The starting design is a 70-residue minibinder, two helices joined by a loop, that lies across loops and short helical stretches of its target, a class A beta-lactamase catalytic domain-containing protein from the Terrabacteria group. Every structure and outcome here is a prediction; none comes from a binding measurement.

Target: MSRDSLWQQLEDTLRTKIDAFNGVAGVSVKSFNSGNSISINGDEIFPTASTIKIHILAKLFHLEEQGEIDLSKRIRFTRDKYGSGSGIIHFLENDPEFTILDVAILMMLASDNTATNTCIDIAGIEDINDLIRDMGLSETKLRRKMMDPDAINRGDENISTPNELVLMMDHLHNEKPSPRVASQVLRIMSKPKSAYLNKAIGPELTVANKPGGMDKVRGDTGIIYLPNTPYAVSIMSKFSMVNSLSQEGFIIDLAQTVHAYMSTIEDTNEYGLGLPKTLPL

Starting binder: MSKKEKYLEKKYELQKKAMKIMDQVDKAFEEMEKNGGDVSKEKIKEFLRLLKKYKKVYDELEELEEEYEK

Here is the predicted structure of the unmutated complex.
């Protein structure tokens, strides 16, 4: 009722900002408690960049739970395994060894492309996509390894939609594909970082998120853990006609806008009256 | 201060510190990428020092979470 008007105002505000962006953007928001949602270009297909690493991580824990892999197994990295771009492994000279779990953590925390391509090799692209489809994510696809220019030139792109990224967050929040897989993925996604959602929300709340960035493509997806009204958000953008700093600022502004409305809902009753403050800071 | 208030205050400080360190890590990494992958050993050591510093803060945060969950 009165919260419906607030949700409508949020949607109208987000649509105005998205329409003004020099490029294409989409946003999906879902409040877990109420089920209220917003979808603006929410079924538009975007490159995920690094955000697809959420699904790779889920598959690794899925395989571990099925007894198919041992996350304590150690992988030795030699120069023939090195990727380029994001991450640190390719700078190391002494053939480092990491457990598969630590490789997965480097994939998520440092967005390490060598670690990511190793995780893809371990899990298998087809099996990762099988899990994605089994979770009802029909438009989400892992089609290439990281930093694969031949695949990029062929148009074999890693893709999803804002709605499907929020659906993935909703799955994890609801302990899918299993309580263990969901909790481990969310634990790793919750490690503090300085991505777009983290900058928009600040350090008071836990944010479980994974950003993605490539030339003209930037986004962030995650769960913001307000104490009583946790919510999922995905912000995706492509075809940017502005520089990366402006594109980043646009994403942060959208996230701040969503959070202002969600914080207001957290701080009020169903009629819009302010609740006594229970959270310092 | 209540147990919850003490936990939230310390969690805030640790998360703020960790985010600041990760911002420094991201900037150092961007600088390393600009140099075309030819990066001095001194810059690699500084980058690894930042990651080690982050790990200390993250371990402290995990310890805090474990104690609060008990």
């Amino acid at each position: 009722m009165s919260r419906d008007s607030l949700w409508q105002q949020l949607e109208d505000t987000l649509r105005t900002k998205i329409d003004a962006f020099n490029g294409v953007a989409g946003v999906s928001v879902k409040s877990f408690n109420s089920g209220n949602s917003i979808s603006i270009n929410g079924d538009e297909i975007f490159p995920t960049a690094s955000t697809i690493k959420i699904h790779i991580l889920a598959k690794l824990f899925h395989l571990e739970e099925q007894g198919e892999i041992d996350l304590s197994k150690r992988i030795r990295f030699t120069r023939d395994k090195y990727g380029s771009g994001s991450g640190i492994i390719h700078f190391l000279e002494n053939d480092p060894e990491f457990t598969i779990l630590d490789v997965a953590i480097l994939m998520m925390l440092a967005s390490d492309n060598t670690a990511t391509n190793t995780c893809i090799d371990i899990a298998g692209i087809e099996d990762i996509n099988d899990l994605i489809r089994d979770m009802g994510l029909s438009e989400t696809k892992l089609r290439r390894k990281m930093m694969d220019p031949d695949a990029i030139n062929r148009g074999d792109e890693n893709i999803s939609t804002p709605n499907e990224l929020v659906l993935m967050m909703d799955h994890l929040h609801n302990e899918k594909p299993s309580p263990r897989v969901a909790s481990q993925v969310l634990r790793i996604m919750s490690k503090p970082k300085s991505a777009y959602l983290n900058k928009a929300i600040g350090p008071e709340l836990t944010v479980a998120n994974k950003p993605g960035g490539m030339d003209k493509v930037r986004g962030d997806t995650g769960i913001i853990y307000l104490p009583n009204t946790p919510y999922a958000v995905s912000i995706m953008s492509k075809f940017s006609m502005v520089n990366s700093l402006s594109q980043e600022g646009f994403i942060i502004d959208l996230a701040q806008t969503v959070h202002a409305y969600m914080s207001t809902i957290e701080d009020t009753n169903e009629y819009g009256l302010g609740l006594p403050k229970t959270l310092p800071l | 201060m209540s147990k919850k208030e003490k936990y939230l205050e310390k969690k805030y400080e640790l998360q703020k510190k960790a985010m600041k360190i990760m911002d420094q890590v991201d900037k150092a990494f961007e600088e390393m990428e600009k140099n075309g992958g030819d990066v001095s050993k001194e810059k690699i050591k500084e980058f690894l020092r930042l990651l080690k510093k982050y790990k200390k803060v993250y371990d402290e945060l995990e310890e805090l979470e474990e104690e609060y969950e008990k």

The binder's first helix runs past target Pro192 and Pro203, and its Phe29 and Met32 join loop residue Val39 around target Phe91. The second helix meets target Ile88, Leu109 and Lys191. Each step makes substitutions in the binder and is compared with the template, the best design so far.

Is the Tyr12→Val + Lys16→Tyr + Phe29→Tyr + Glu62→Tyr variant better or worse at binding than the template?

Result: Worse, as predicted, so the template stays. Val12 and Tyr16 keep their predecessors' contacts. Tyr29 hydrogen-bonds to the target backbone from Gly85 to Gly87 but leaves target Phe91. Neutral Tyr62 gives up the salt bridges to target Arg187 and Lys191, one plausible cost.

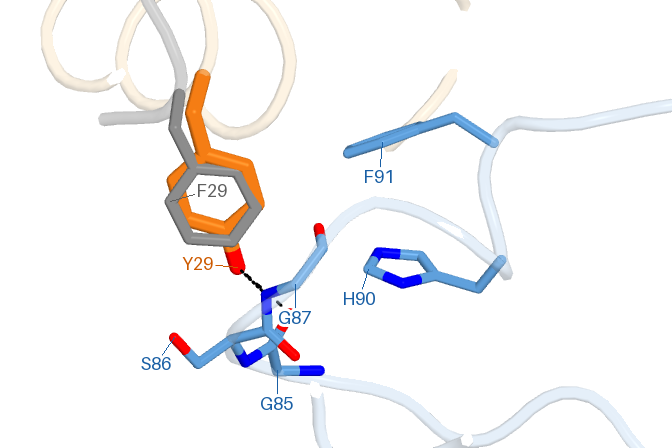
Phe29→Tyr near target Gly85 to Gly87 and Phe91, with the old side chain gray, the new one orange and target residues blue. Only one of the repeated predictions is pictured each time, with dashes for its possible hydrogen bonds; the text goes by what most predictions agree on, which may be fewer bonds.

Would you expect Lys11→Gln + Tyr12→Trp + Gln15→Trp + Glu62→Met to help the binder engage the target?

Result: No, it should hinder engagement severely. The variant has no reliable placement, so its contacts cannot be read. Binder residues 11, 12 and 15 previously lined the target's Pro203 to Thr206 loop, where two tryptophans may be too bulky.

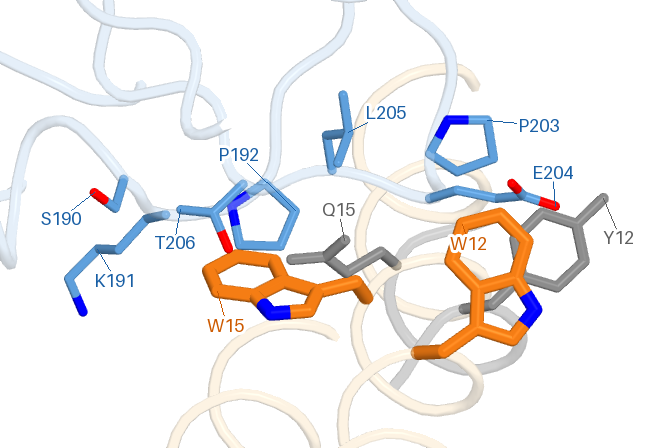
Gln15→Trp and Tyr12→Trp beside target Pro192 and Pro203 to Thr206.

What does Glu33→Ala + Leu48→Phe + Leu51→Asp + Tyr54→Leu do to the strength of the complex?

Result: It weakens the modelled complex greatly. Binder residue 33 had little contact to lose, and Phe48 still meets target Leu92. But Asp51 puts a charge where leucine touched hydrophobic target Ile88, and Leu54 loses both target Leu109 and the hydrogen bond to the target's Pro192 backbone. These are the likeliest costs.

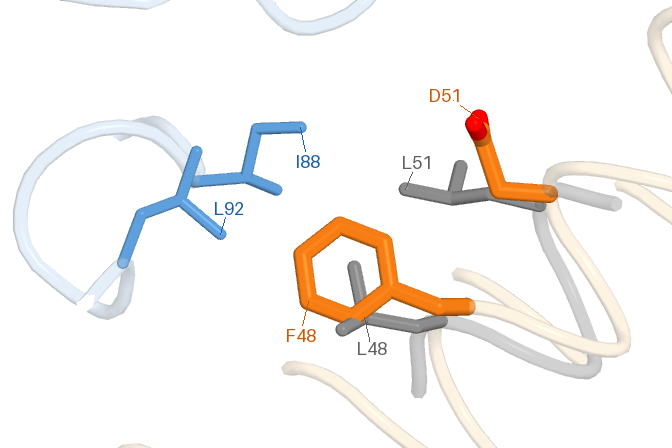
Leu48→Phe and Leu51→Asp with target Ile88 and Leu92.

Would the Gln15→Tyr + Glu33→Leu + Val39→Ile + Ile44→Phe variant outcompete the template for the target?

Result: No, it is predicted to lose badly, and where it sits is uncertain. A ring at binder position 15 again accompanies a lost placement, though the larger residues 39 and 44 might also crowd target Phe91.

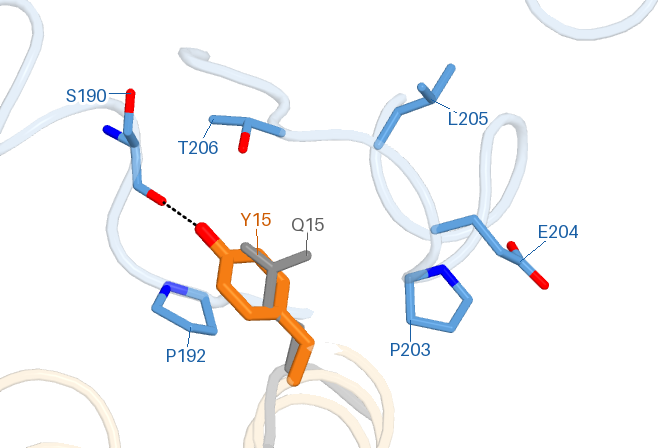
Gln15→Tyr beside target Pro192 and Pro203 to Thr206.

Does the Tyr12→His + Met32→Glu + Lys41→Val + Ile44→Val variant bind better or worse than the template?

Result: The prediction is worse. His12 keeps target Glu204 but loses Pro203, and charged Glu32 abandons target Phe91. Val41 gives up only a marginal contact. Val44 now meets target Phe91, but that apparently does not make up for the nonpolar contact lost.

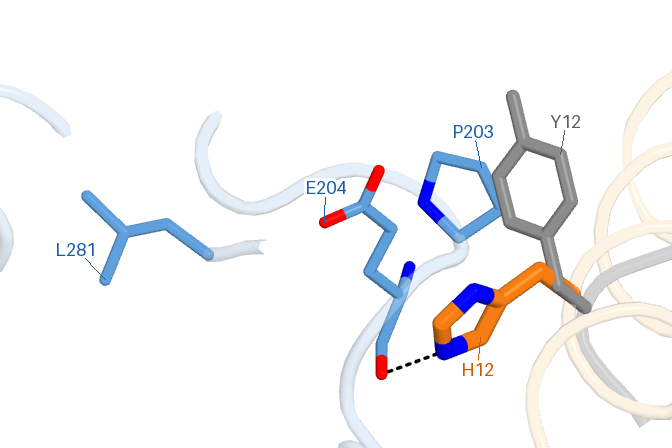
Tyr12→His near target Pro203 and Glu204.

Would you expect Gln15→Arg + Leu51→Phe to help the binder engage the target?

Result: Yes, it should help, and this becomes the template. Arg15 keeps glutamine's contacts with target Pro192 and Pro203 and adds a hydrogen bond to the target's Leu205 backbone; a long, flexible hydrogen-bond donor suits a loop with exposed carbonyls. Phe51 extends from target Ile88 to Ala110. Either substitution could supply the gain, which comes despite binder Lys11 losing target Thr206 and binder Glu62 losing target Arg187.

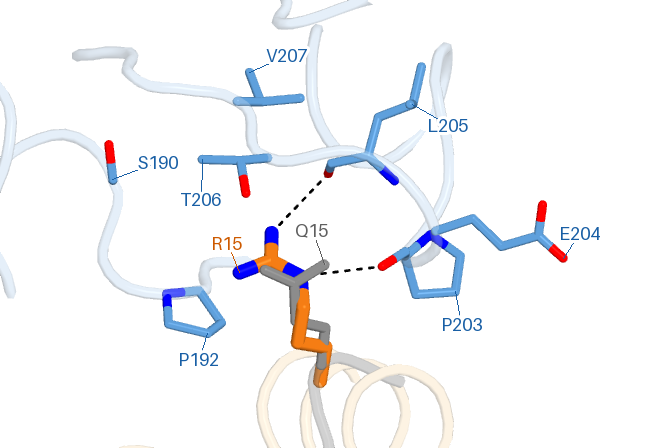
Gln15→Arg among target Pro192, Pro203 and Leu205.

What does Arg15→Trp + Asp23→Leu do to the strength of the complex?

Result: It sharply weakens the predicted complex, leaving no trustworthy placement. Tryptophan cannot reproduce arginine's spread of hydrogen bonds. Leucine can make neither Asp23's hydrogen bond to target Ser194 nor the salt bridge it has in this template with target Lys199.

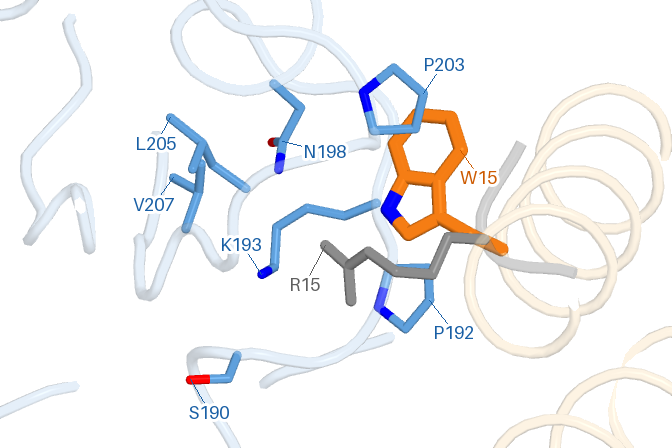
Arg15→Trp near target Pro192, Pro203 and Leu205.

Would the Asp23→Glu + Phe29→Met variant outcompete the template for the target?

Result: Plausibly not; they look evenly matched in the prediction, and the template stays. The longer Glu23 only grazes target Ser194 and loses Lys199, while Met29 shifts from target Gly85 and Ser86 to Gly87. The polar contacts of binder Asp23 may therefore be dispensable.

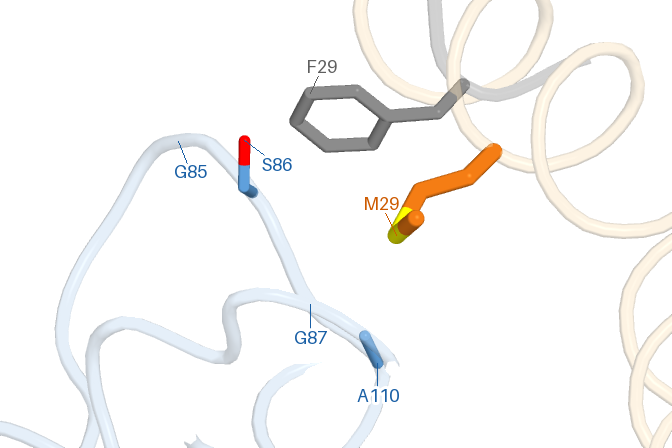
Phe29→Met with target Gly85 to Gly87 and Ala110.

Is the Lys4→Phe + Phe29→Tyr variant better or worse at binding than the template?

Result: It is computed to be worse. Phe4 trades target Leu279 for Leu281, at the end of the chain. Tyr29 again adds hydrogen bonds to the target backbone, here at Gly85 and Ser86. The contacts do not explain the decline, a reminder that added hydrogen bonds guarantee nothing.

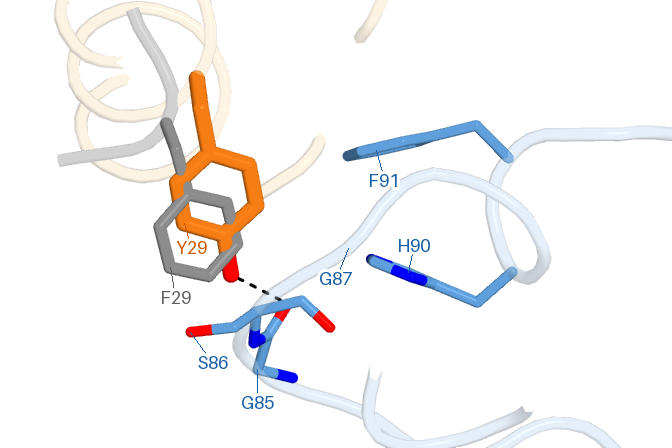
Phe29→Tyr beside target Gly85 to Gly87 and Phe91.

Would you expect Arg15→Leu + Phe29→Leu + Phe51→Leu + Tyr58→Trp to help the binder engage the target?

Result: No, it should hinder engagement greatly. Leu15 touches target Pro192 and Pro203 but has no side-chain donor for the backbone. Leu29 moves to target Gly87 and Ala110, Leu51 falls away from target Ile88 and Ala110, and Trp58 loses the hydrogen bond to target Lys191. The damage is probably shared.

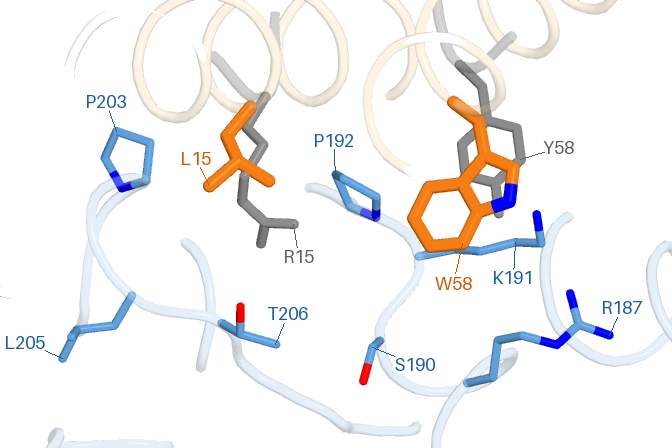
Arg15→Leu and Tyr58→Trp around target Lys191, Pro192 and Pro203.

What does Ala18→Gly + Tyr58→Asp do to the strength of the complex?

Result: It strengthens the modelled complex, and both substitutions join the template. Asp58 replaces tyrosine's hydrogen bond to target Lys191 with a salt bridge. Gly18 only brushes target Pro192, which binder Tyr54 now rests against, and binder Arg15 gains the target's Ser190 backbone. Charge pairing or a closer fit from smaller residues could each be responsible.

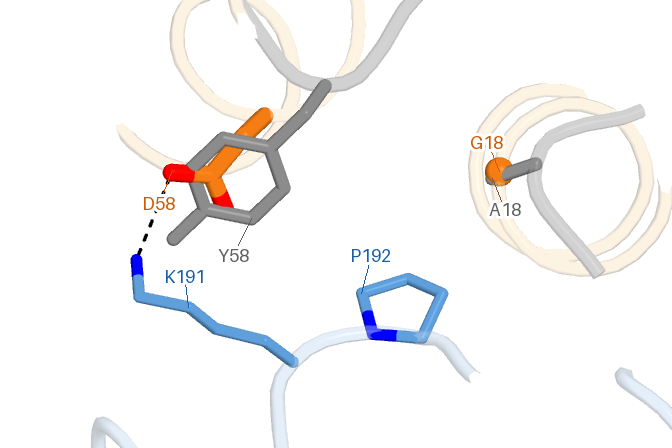
Tyr58→Asp and Ala18→Gly beside target Lys191 and Pro192.

Would the Leu8→Phe + Ile44→Thr + Tyr54→Phe + Leu61→Val variant outcompete the template for the target?

Result: No, it is expected to lose by a wide margin. Phe54 keeps its nonpolar contacts but lacks the hydroxyl that bonded to the target's Pro192 backbone. Val61 no longer reaches that proline, Thr44 scarcely meets target Phe91, and binder Arg15 loses backbone bonds. Phe8's new contacts with target Glu204, Leu279 and Pro280 seem poor compensation.

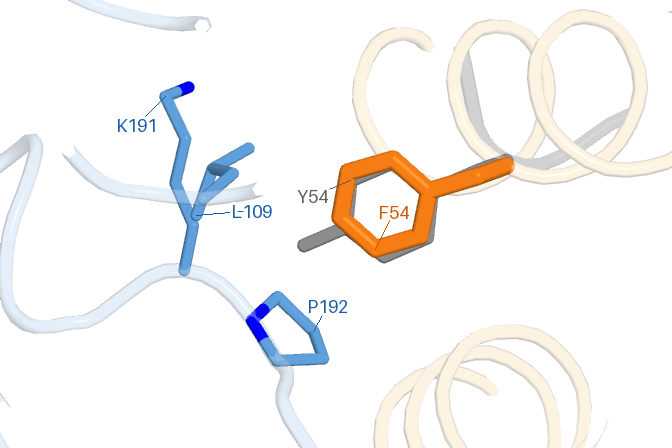
Tyr54→Phe with target Leu109, Lys191 and Pro192.

Does the Glu33→Asp + Ile44→Val + Asp58→Lys + Glu62→Ile variant bind better or worse than the template?

Result: Worse, by prediction. Asp33 loses little, and Val44 retains target Phe91. The likelier trouble is charge: Lys58 sets a positive group where aspartate paired with target Lys191, and Ile62 removes the salt bridges to target Arg187 and Lys191. Binder Arg15 also loses backbone bonds.

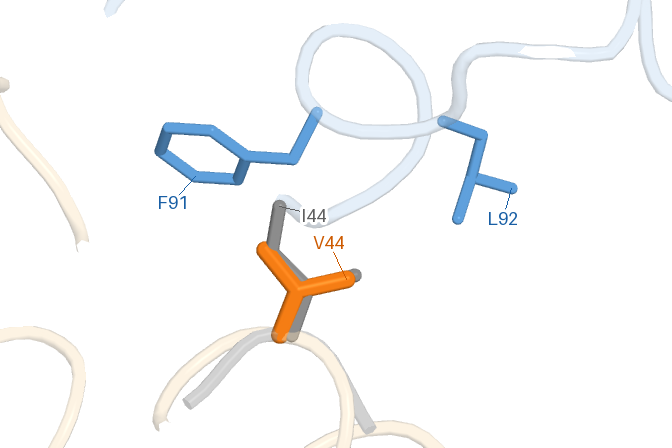
Ile44→Val near target Phe91 and Leu92.

Would you expect Glu5→Met + Val39→Leu to help the binder engage the target?

Result: No, predicted engagement seems unaffected, and neither substitution is kept. Met5 drops a contact with target Leu281, while Leu39 meets target Phe91 as valine did. The binder's loop appears to tolerate a slightly larger nonpolar residue.

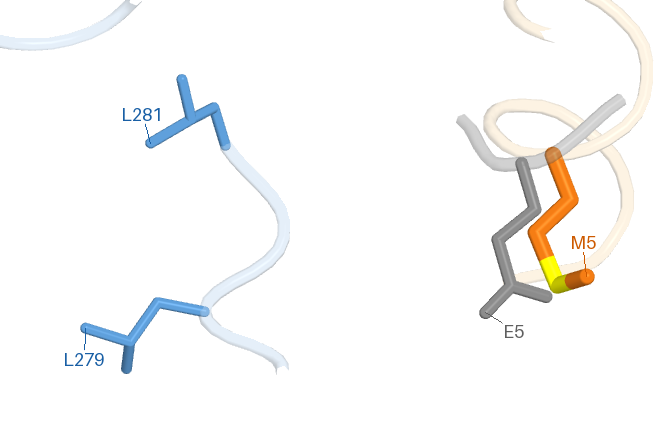
Glu5→Met near target Leu279 and Leu281.

What does Lys11→Ala + Lys17→Glu + Phe47→Leu + Lys56→Val do to the strength of the complex?

Result: It strengthens the predicted complex, and all four are carried forward. Leu47 keeps phenylalanine's contact with target Ile88. Ala11 gives up the hydrogen bond to target Thr206, and binder Arg15 takes it over, leaving target Ser190 and Pro192. Binder positions 17 and 56 have no lasting target contact before or after. Removing lysines might ease the approach to the target's basic residues, but the contacts do not settle the cause.

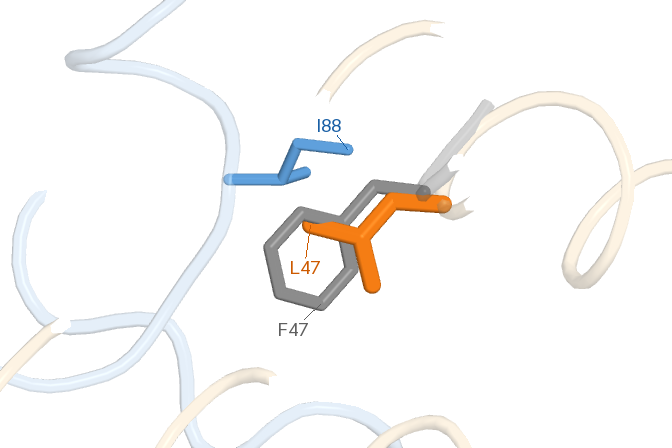
Phe47→Leu beside target Ile88.

Would the Glu30→Ala + Glu66→Asp variant outcompete the template for the target?

Result: Plausibly not; the prediction has them level, so the template stays. In the template, binder Glu30 lies near the like-charged target Glu248. Alanine removes that pairing without evident benefit, suggesting that the repulsion is mild. Binder residue 66 stays clear of the target in both forms.

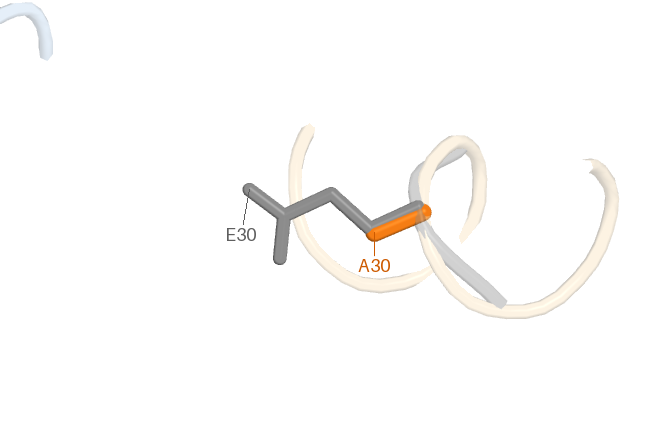
Glu30→Ala, with no target residue close enough to be drawn.

Is the Arg15→Met + Asp23→Tyr + Phe29→Leu + Val39→Tyr variant better or worse at binding than the template?

Result: It is predicted to be worse. Met15 touches target Pro192 and Pro203 but forfeits arginine's hydrogen bonds to target Pro203, Glu204 and Thr206, probably an important loss. Tyr23 loses the bond to target Ser194, Leu29 keeps target Ala110 but not Gly87, and Tyr39 still meets target Phe91.

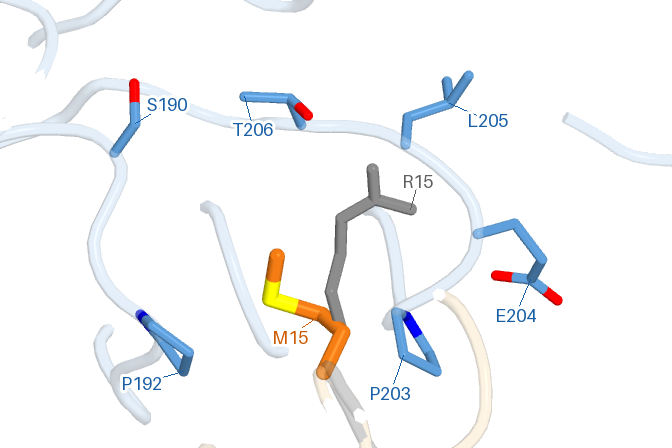
Arg15→Met beside target Pro192 and Pro203 to Thr206.

The best design overall is therefore the standing template, which carries Lys11→Ala + Gln15→Arg + Lys17→Glu + Ala18→Gly + Phe47→Leu + Leu51→Phe + Lys56→Val + Tyr58→Asp. It is predicted to bind far better than the start, with a confidently modelled interface.

Final binder: MSKKEKYLEKAYELRKEGMKIMDQVDKAFEEMEKNGGDVSKEKIKELLRLFKKYKVVDDELEELEEEYEK

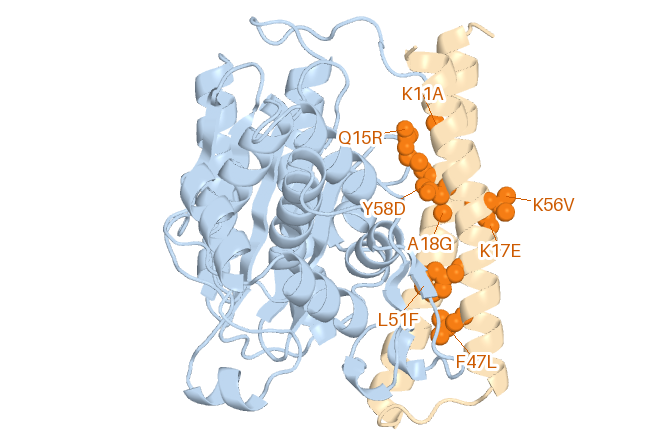
The whole final complex, with the target pale blue, the binder pale orange and side chains that differ from the start as orange spheres.

What, then, does this target want? No substitution was tested alone, so the answer rests on patterns. The predictions favor a long hydrogen-bond donor, arginine, at binder position 15, facing the target's Pro203 to Thr206 loop, with binder Tyr12 and Met19 alongside. They favor tyrosine at binder position 54, its ring against target Leu109 and its hydroxyl bonded to the Pro192 backbone, with binder Leu61 nearby. Acids at binder positions 58 and 62 complement target Lys191 and Arg187. Hydrophobic side chains suit binder positions 32, 39 and 44 around target Phe91, and 47, 48 and 51 around target Ile88, where binder Phe51 also reaches Ala110.

The predictions argue against aromatic or purely nonpolar residues at binder position 15, charges at 32 or 51, losing the hydroxyl at 54, and giving up the negative charge facing target Lys191. Tyrosine at binder position 29 and extra contacts with the target's tail appear only in variants predicted to be weaker.